# Editing a nanobody against a Lactobacillales aminotransferase

The target is an aminotransferase class I/II-fold pyridoxal phosphate-dependent enzyme from Lactobacillales.

Target sequence: MDAQYIKRRDYMYKQLTEMGFECSQPMGAFYIFAKIPPFLDQDDNKLIYQLANEAKVAVTAGSNFGNKGGEGYLRFSYATSIEQIKEGMDRLAEFCKKEQNNA

Starting nanobody, numbered sequentially along the chain: QVQLVESGGGLVQPRGSLRLSCAASGFTFSDYAMSWYRQAPGKEREMVSTIGSIYGITNYSDSVKGRFTISRDNAKNTVYLHMNSLKPEDTAVYYCNARFPYDTPWGQGTQVTVSS

Modelled complex:
């Protein structure tokens, strides 16, 4: 079980950093906390809405947990199947490439 | 053992240019996104630019966008930061970094000083 979560986490971490997200070091939680790259909307609540509508990717806004320092961050869960993670990362990468080209 | 060695810093006049280099060893360089960070005295380290290895995505902070260009040469295991139109606010120690999931290895950095 732990080995499968490590593989999912490391895959997601690599994909996010390739897109320009700044990810915190993994701390054993089932999510990655990632700072939004400058070419995307820095308002995490607006960005998750855009991701859901335009990229069909469901992600949690960092500010939604009430902890200070969450604004401008997203939370990505890797507690799902590797197939769902791969699909989500592919959709996110396509979205990021489009947004970088329009910026 | 992972090593990152920054070079190319120096003292430069405002509106001048510098090219920073970061020589990487101890890992498969072409498999990882690379970043430049900087840290001015008394301030936290901040991201300057990133460059991916997969999607062709480059990334710049608002303070440097349009003035700095990141590039990489996978054959030389080297990432570059071409800095133009330098300002006194760009004065800092510049660090490169590979985006590992467990560690963020840091080199000694290279000092860039833009006279005021």
């Amino acid at each position: 079980m732990d080995a499968q979560y490590i593989k999912r986490r490391d895959y997601m971490y690599k994909q996010l950093t390739e897109m320009g997200f700044e990810c915190s070091q993994p701390m054993g939680a089932f999510y990655i906390f990632a700072k939004i790259p400058p070419f995307l909307d820095q308002d995490d609540n607006k960005l998750i809405y855009q991701l859901a509508n335009e990229a069909k990717v469901a992600v949690t806004a960092g500010s939604n947990f009430g902890n200070k320092g969450g604004e401008g961050y997203l939370r990505f869960s890797y507690a799902t199947s590797i197939e769902q993670i791969k699909e989500g990362m592919d959709r996110l990468a396509e979205f990021c490439k489009k947004e970088q080209n329009n910026a | 053992q992972v090593q990152l060695v920054e070079s190319g810093g120096g003292l430069v006049q405002p509106r001048g240019s510098l090219r920073l280099s970061c020589a990487a060893s101890g890992f498969t360089f072409s498999d990882y996104a690379m970043s430049w960070y900087r840290q001015a005295p008394g301030k936290e380290r901040e991201m300057v630019s990133t460059i991916g290895s997969i999607y062709g995505i480059t990334n710049y902070s608002d303070s440097v966008k349009g003035r700095f260009t990141i590039s990489r040469d996978n054959a030389k295991n080297t990432v570059y930061l071409h800095m133009n139109s330098l300002k006194p606010e760009d004065t800092a120690v510049y660090y490169c970094n590979a985006r590992f999931p467990y560690d963020t290895p840091w080199g000694q950095g290279t000092q860039v000083t833009v006279s005021s």

All structures and binding changes here are computed predictions, unconfirmed by measurement.

## Mutant 1

Problem: The binder's edits are aspartate 31 to glutamate and isoleucine 57 to valine. Does predicted affinity rise or fall relative to the incumbent, the best design so far?

Solution: It falls. In the incumbent, Asp31 in CDR1 makes a backbone hydrogen bond with target Lys14, and Ile57 in CDR2 rests against target Met19, Phe39, Lys97 and Gln100. The mutant cannot be placed reliably. The shorter valine may underfill that patch, but either edit could be responsible.

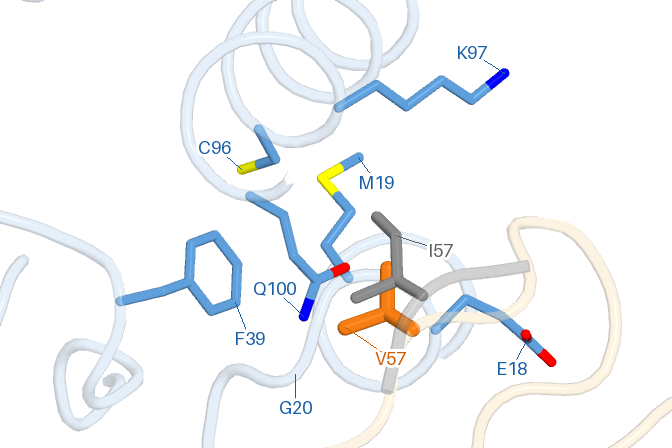
Isoleucine 57 to valine near target Met19, Phe39, Lys97 and Gln100, with the old side chain gray, the new orange and target residues blue. Dashes in these pictures mark polar contacts in a single prediction; some don't hold up in repeat predictions, and the text doesn't count them.

## Mutant 2

Problem: Is the aspartate 103 to glutamate mutant expected to bind worse?

Solution: No, about equally. Either side chain at this CDR3 position only grazes target Gln25, so lengthening it while keeping the charge probably matters little. The incumbent stays.

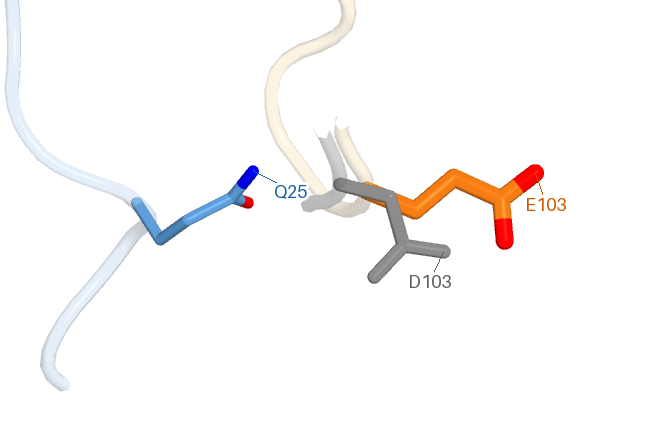
Aspartate 103 to glutamate beside target Gln25.

## Mutant 3

Problem: Is tyrosine 55 to serine with isoleucine 57 to valine predicted to be enhancing, neutral or detrimental?

Solution: Strongly detrimental. The binder's Tyr55, in CDR2, hydrogen-bonds to target Gln15 and lies against target Glu18, Met19, Ala93 and Lys97. Shrinking it and Ile57 together plausibly strips away much of the loop's nonpolar contact, though no dependable pose emerges to show this.

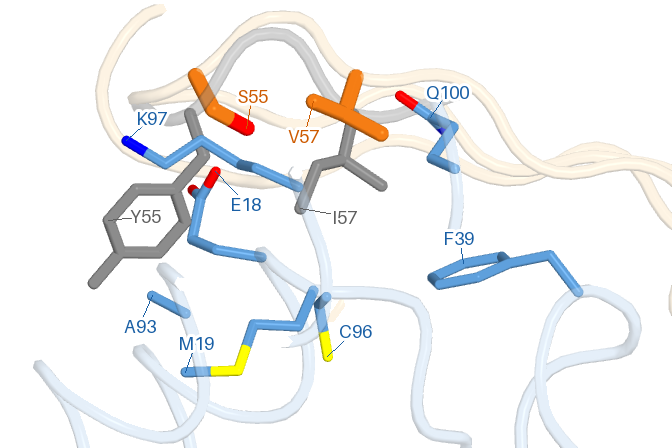
Tyrosine 55 to serine and isoleucine 57 to valine, overlaid on the earlier pose near target Glu18, Met19 and Phe39.

## Mutant 4

Problem: How does arginine 99 to valine with proline 101 to phenylalanine change modelled binding?

Solution: It erodes binding severely. In the incumbent's CDR3, Arg99 leans on target Thr17, and Pro101 on target Asp10 and Tyr13. The mutant's placement is uncertain, and the loss of arginine's reach cannot be separated from the loss of proline's rigidity.

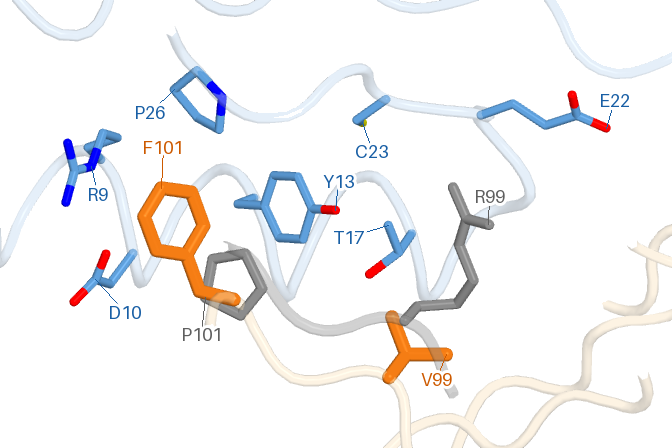
Arginine 99 to valine and proline 101 to phenylalanine near target Asp10, Tyr13 and Thr17.

## Mutant 5

Problem: How is predicted binding affected by proline 101 to leucine alone?

Solution: Very negatively. No reliable pose remains, so this edit suffices for a large loss. Since leucine and phenylalanine are both hydrophobic, the position may need proline's compact ring or backbone constraint to sit against target Asp10 and Tyr13.

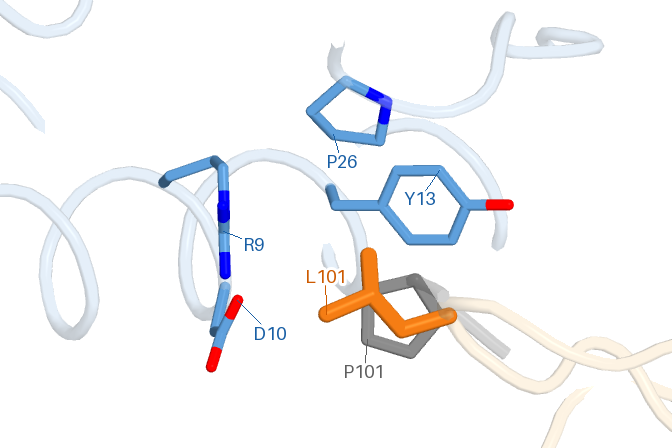
Proline 101 to leucine near target Asp10 and Tyr13.

## Mutant 6

Problem: With serine 53 to aspartate and arginine 99 to phenylalanine, is binding predicted to tighten?

Solution: No, it is far weaker. Ser53 in CDR2 hydrogen-bonds to target Glu18 through both backbone and side chain. Aspartate could repel that glutamate, while phenylalanine removes a positive charge near target Glu22. With paired edits and no trustworthy pose, both explanations are tentative.

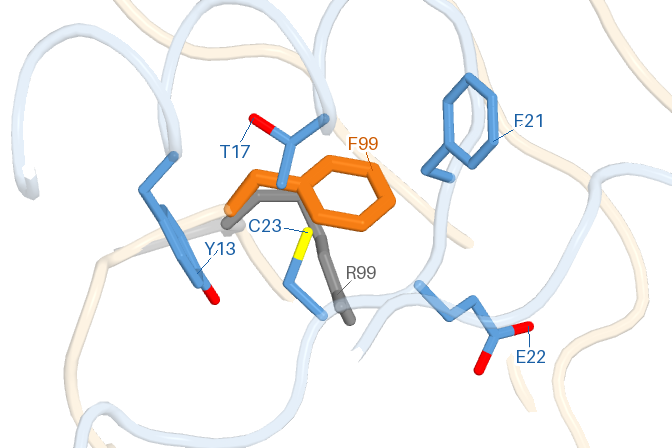
Arginine 99 to phenylalanine, overlaid on the earlier pose near target Tyr13, Thr17 and Glu22.

## Mutant 7

Problem: Does phenylalanine 100 to tryptophan with aspartate 103 to proline gain or lose predicted affinity?

Solution: It loses affinity. The binder's Phe100 makes a backbone hydrogen bond with target Tyr13, whereas Trp100 lies against target Asp10, Tyr13 and Lys14 without it. Pro103 still just brushes target Gln25. The binder's Arg99 loses target Thr17, and its Pro101 loses target Tyr13, suggesting that one or both edits shift CDR3.

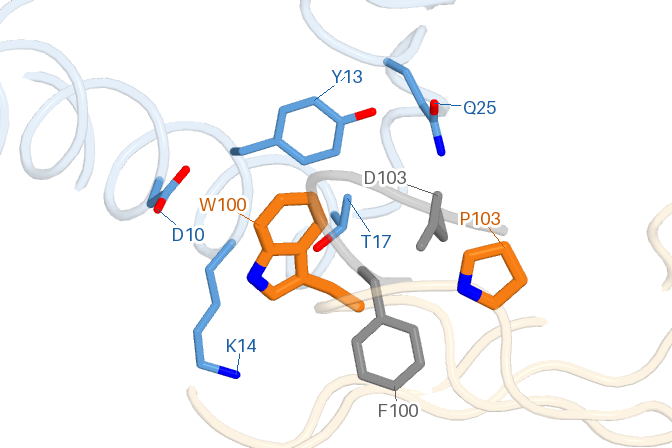
Phenylalanine 100 to tryptophan and aspartate 103 to proline near target Asp10, Tyr13, Lys14 and Gln25.

## Mutant 8

Problem: Is the asparagine 59 to valine mutant expected to bind worse?

Solution: No, better, and it becomes the incumbent. Both side chains at this CDR2 position touch target Pro38 and Phe39, but nonpolar valine probably suits those rings better than an amide does. Elsewhere, the binder's Arg99 gains a salt bridge with target Glu22, which may also help.

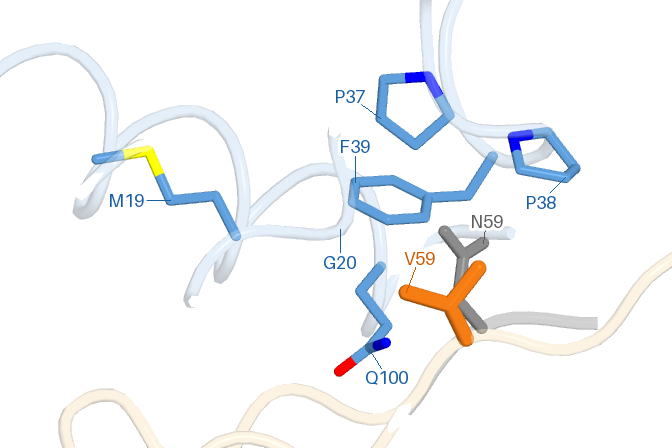
Asparagine 59 to valine beside target Pro38 and Phe39.

## Mutant 9

Problem: How would you classify the predicted effect of glycine 52 to aspartate with tyrosine 55 to valine?

Solution: Highly detrimental. The binder's Gly52 skims target Glu18, so aspartate could bring both crowding and repulsion. Valine has neither the ring of Tyr55 nor a hydroxyl for target Gln15. The mutant finds no convincing pose, and neither edit is isolated.

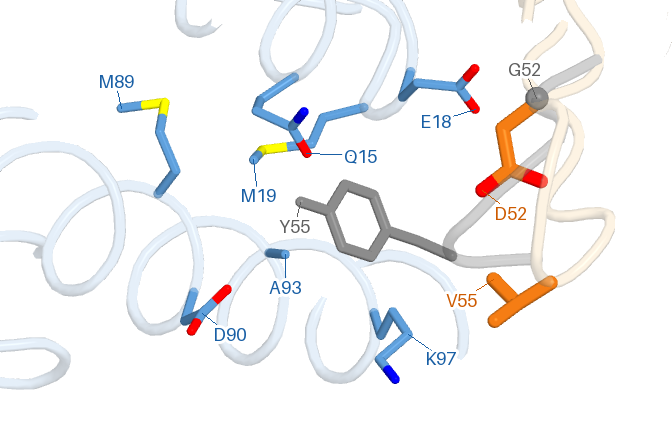
Glycine 52 to aspartate and tyrosine 55 to valine, overlaid on the earlier pose near target Gln15, Glu18 and Met19.

## Mutant 10

Problem: What does glycine 56 to arginine do to computed binding?

Solution: It erodes it. Gly56 in CDR2 lightly touches target Gln100, while Arg56 finds no lasting partner, and the binder's framework Met47 loses contact with target Pro38. The loop may rely on glycine's backbone freedom, although the contacts do not establish this.

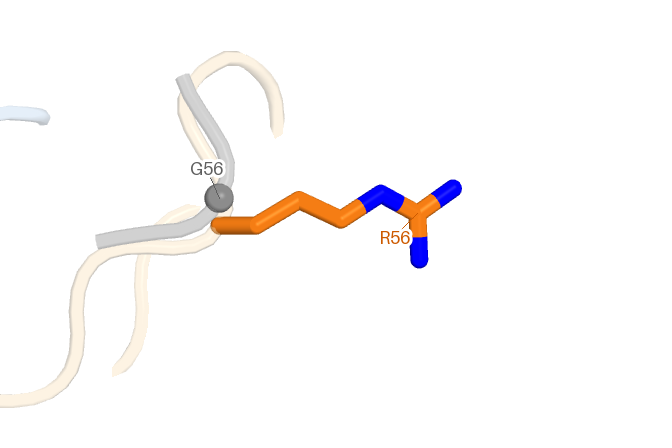
Glycine 56 to arginine, with no target residue near enough to draw.

## Mutant 11

Problem: How is modelled binding affected by tyrosine 55 to leucine with threonine 58 to alanine?

Solution: Negatively. Leu55 keeps target Ala93 and makes a backbone hydrogen bond with target Glu18, but gives up target Gln15 and Met19. Ala58 preserves the backbone hydrogen bond to target Gln100, making position 55 the likelier cause.

The binder's Tyr32, Ala33 and Val59 gain contacts with target Lys14, Thr17 and Gly20, respectively. These apparently do not compensate, as its Asp31 loses the bond to target Lys14 and its Ala33 leaves target Glu18.

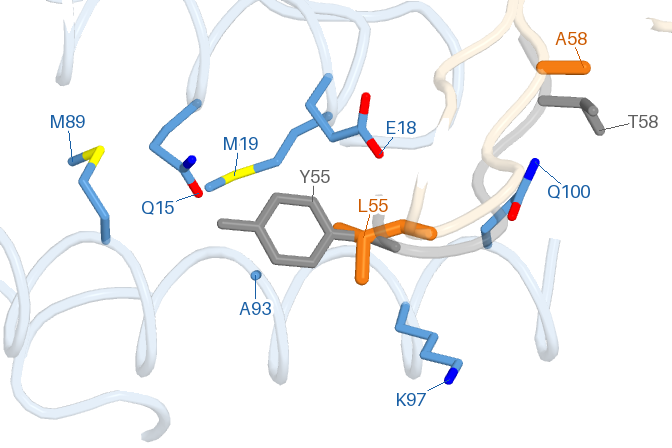
Tyrosine 55 to leucine and threonine 58 to alanine near target Gln15, Glu18, Ala93 and Gln100.

## Mutant 12

Problem: Does valine 59 to asparagine with phenylalanine 100 to glycine give tighter predicted binding?

Solution: No, much weaker. The restored Asn59 keeps target Pro38 and hydrogen-bonds to the backbone of target Gly20, but loses target Phe39. Gly100 hardly reaches target Tyr13. In the binder's framework, Tyr37 loses its hydrogen bond to target Glu22, and Met47 leaves target Pro38. Undoing the valine probably explains part of the drop, and glycine may also loosen CDR3.

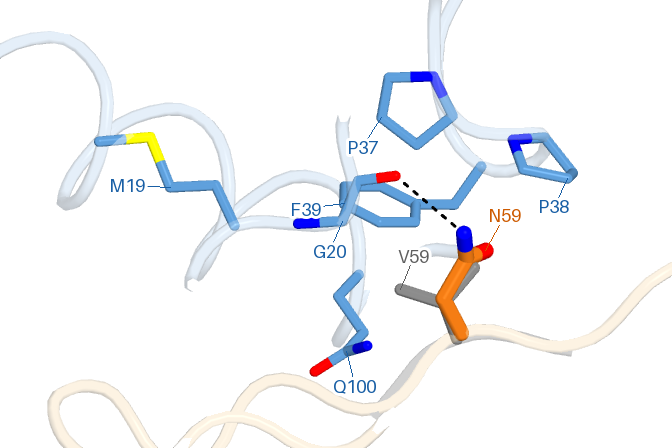
Valine 59 to asparagine near target Gly20, Pro38 and Phe39.

## Mutant 13

Problem: Does predicted affinity rise or fall with glycine 52 to proline and serine 53 to leucine?

Solution: It falls sharply, and no credible pose remains. Proline restricts the backbone beside target Glu18, and leucine lacks the hydroxyl that Ser53 offers that residue. Either could disrupt this part of CDR2.

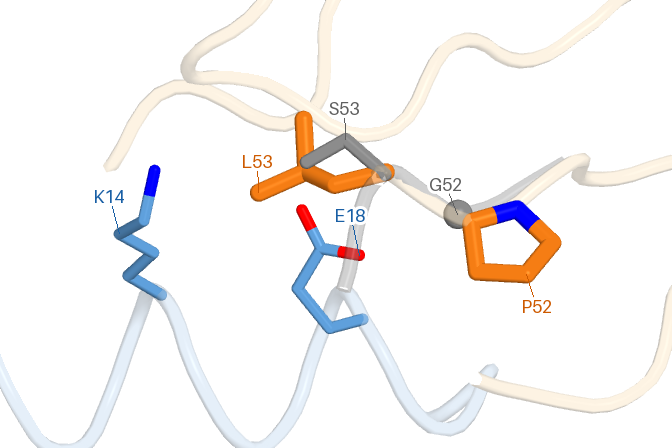
Glycine 52 to proline and serine 53 to leucine, overlaid on the earlier pose near target Lys14 and Glu18.

## Mutant 14

Problem: Is the phenylalanine 100 to leucine mutant predicted to bind worse?

Solution: No, about equally, and the incumbent stays. The backbone hydrogen bond with target Tyr13 gives way to a glancing contact, so neither that bond nor an aromatic ring here seems essential.

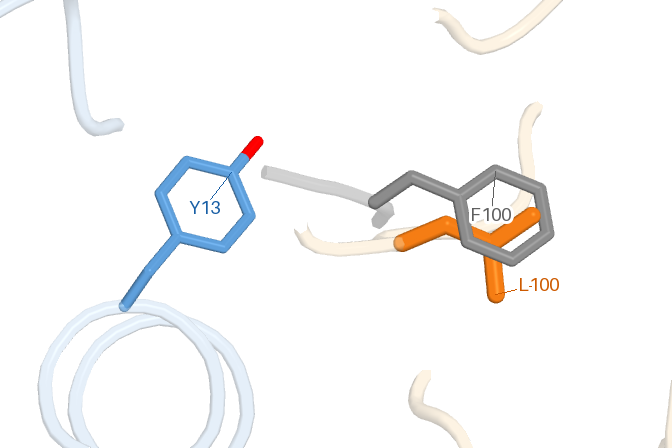
Phenylalanine 100 to leucine beside target Tyr13.

## Mutant 15

Problem: Is tyrosine 55 to arginine expected to be enhancing, neutral or detrimental?

Solution: Strongly detrimental. This edit alone leaves the binder without a reliable placement. Although target Glu18 is acidic, a flexible, charged side chain probably cannot replace a ring that covers target Met19 and Ala93 while its hydroxyl reaches target Gln15.

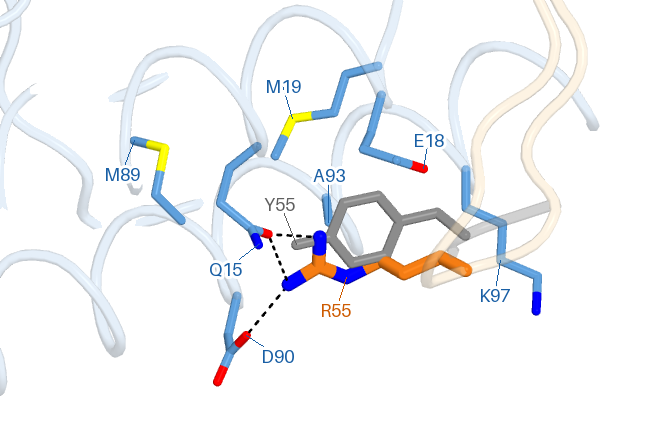
Tyrosine 55 to arginine near target Gln15, Glu18, Met19 and Ala93.

## Mutant 16

Problem: How does threonine 58 to serine with phenylalanine 100 to arginine change predicted binding?

Solution: It boosts binding, and the mutant becomes the incumbent. Ser58 and Arg100 keep their predecessors' backbone hydrogen bonds to target Gln100 and Tyr13, respectively. The binder's Tyr102 gains a hydrogen bond to target Asp10, and its Val59 trades target Pro38 for Gly20. A small repositioning may explain the gain, but neither edit can be credited alone.

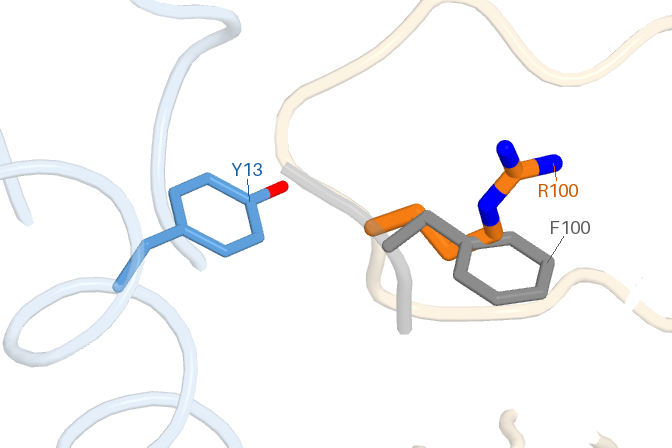
Phenylalanine 100 to arginine beside target Tyr13.

## The resulting design

Mutant 16 is the best overall, carrying asparagine 59 to valine, threonine 58 to serine and phenylalanine 100 to arginine. It is predicted to bind far better than the starting nanobody, with moderate confidence in the modelled interface.

Final sequence: QVQLVESGGGLVQPRGSLRLSCAASGFTFSDYAMSWYRQAPGKEREMVSTIGSIYGISVYSDSVKGRFTISRDNAKNTVYLHMNSLKPEDTAVYYCNARRPYDTPWGQGTQVTVSS

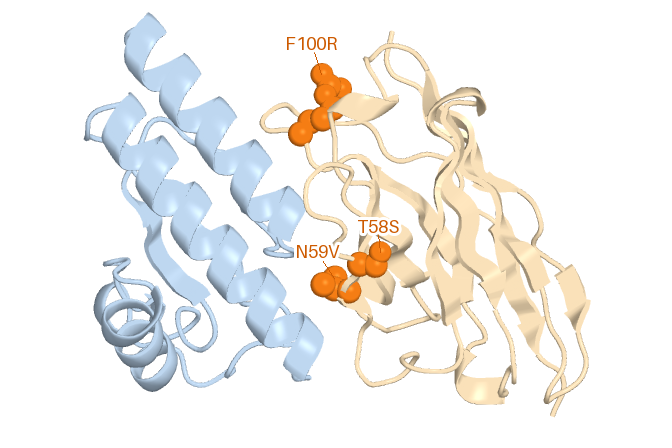
The final complex, with the target pale blue, the binder pale orange and side chains that differ from the start as orange spheres.

## What this target wants

The predictions favor a binder whose CDR2 grips target Glu18 and covers the nonpolar surface nearby. Tyr55 supplies a ring for target Met19 and Ala93 and a hydroxyl for target Gln15. Ile57 and Val59 offer hydrophobic side chains to target Phe39. Ser53, supported by the backbones of Ala33 and Ile54, hydrogen-bonds to target Glu18.

In CDR3, they favor Pro101 against target Asp10 and Tyr13, and Arg99 near target Thr17 and Glu22, which framework Tyr37 also engages. Binder positions 58 and 100 bond through the backbone and allow some variation, while position 103 accepts either acidic residue.

The clearest things to avoid are replacing the binder's Tyr55 or Pro101 and putting arginine in place of its Gly56. Acidic or bulkier residues at binder positions 52 and 53, valine at 57, hydrophobic residues at 99, and glycine or tryptophan at 100 also look unfavorable, though that evidence comes only from paired edits.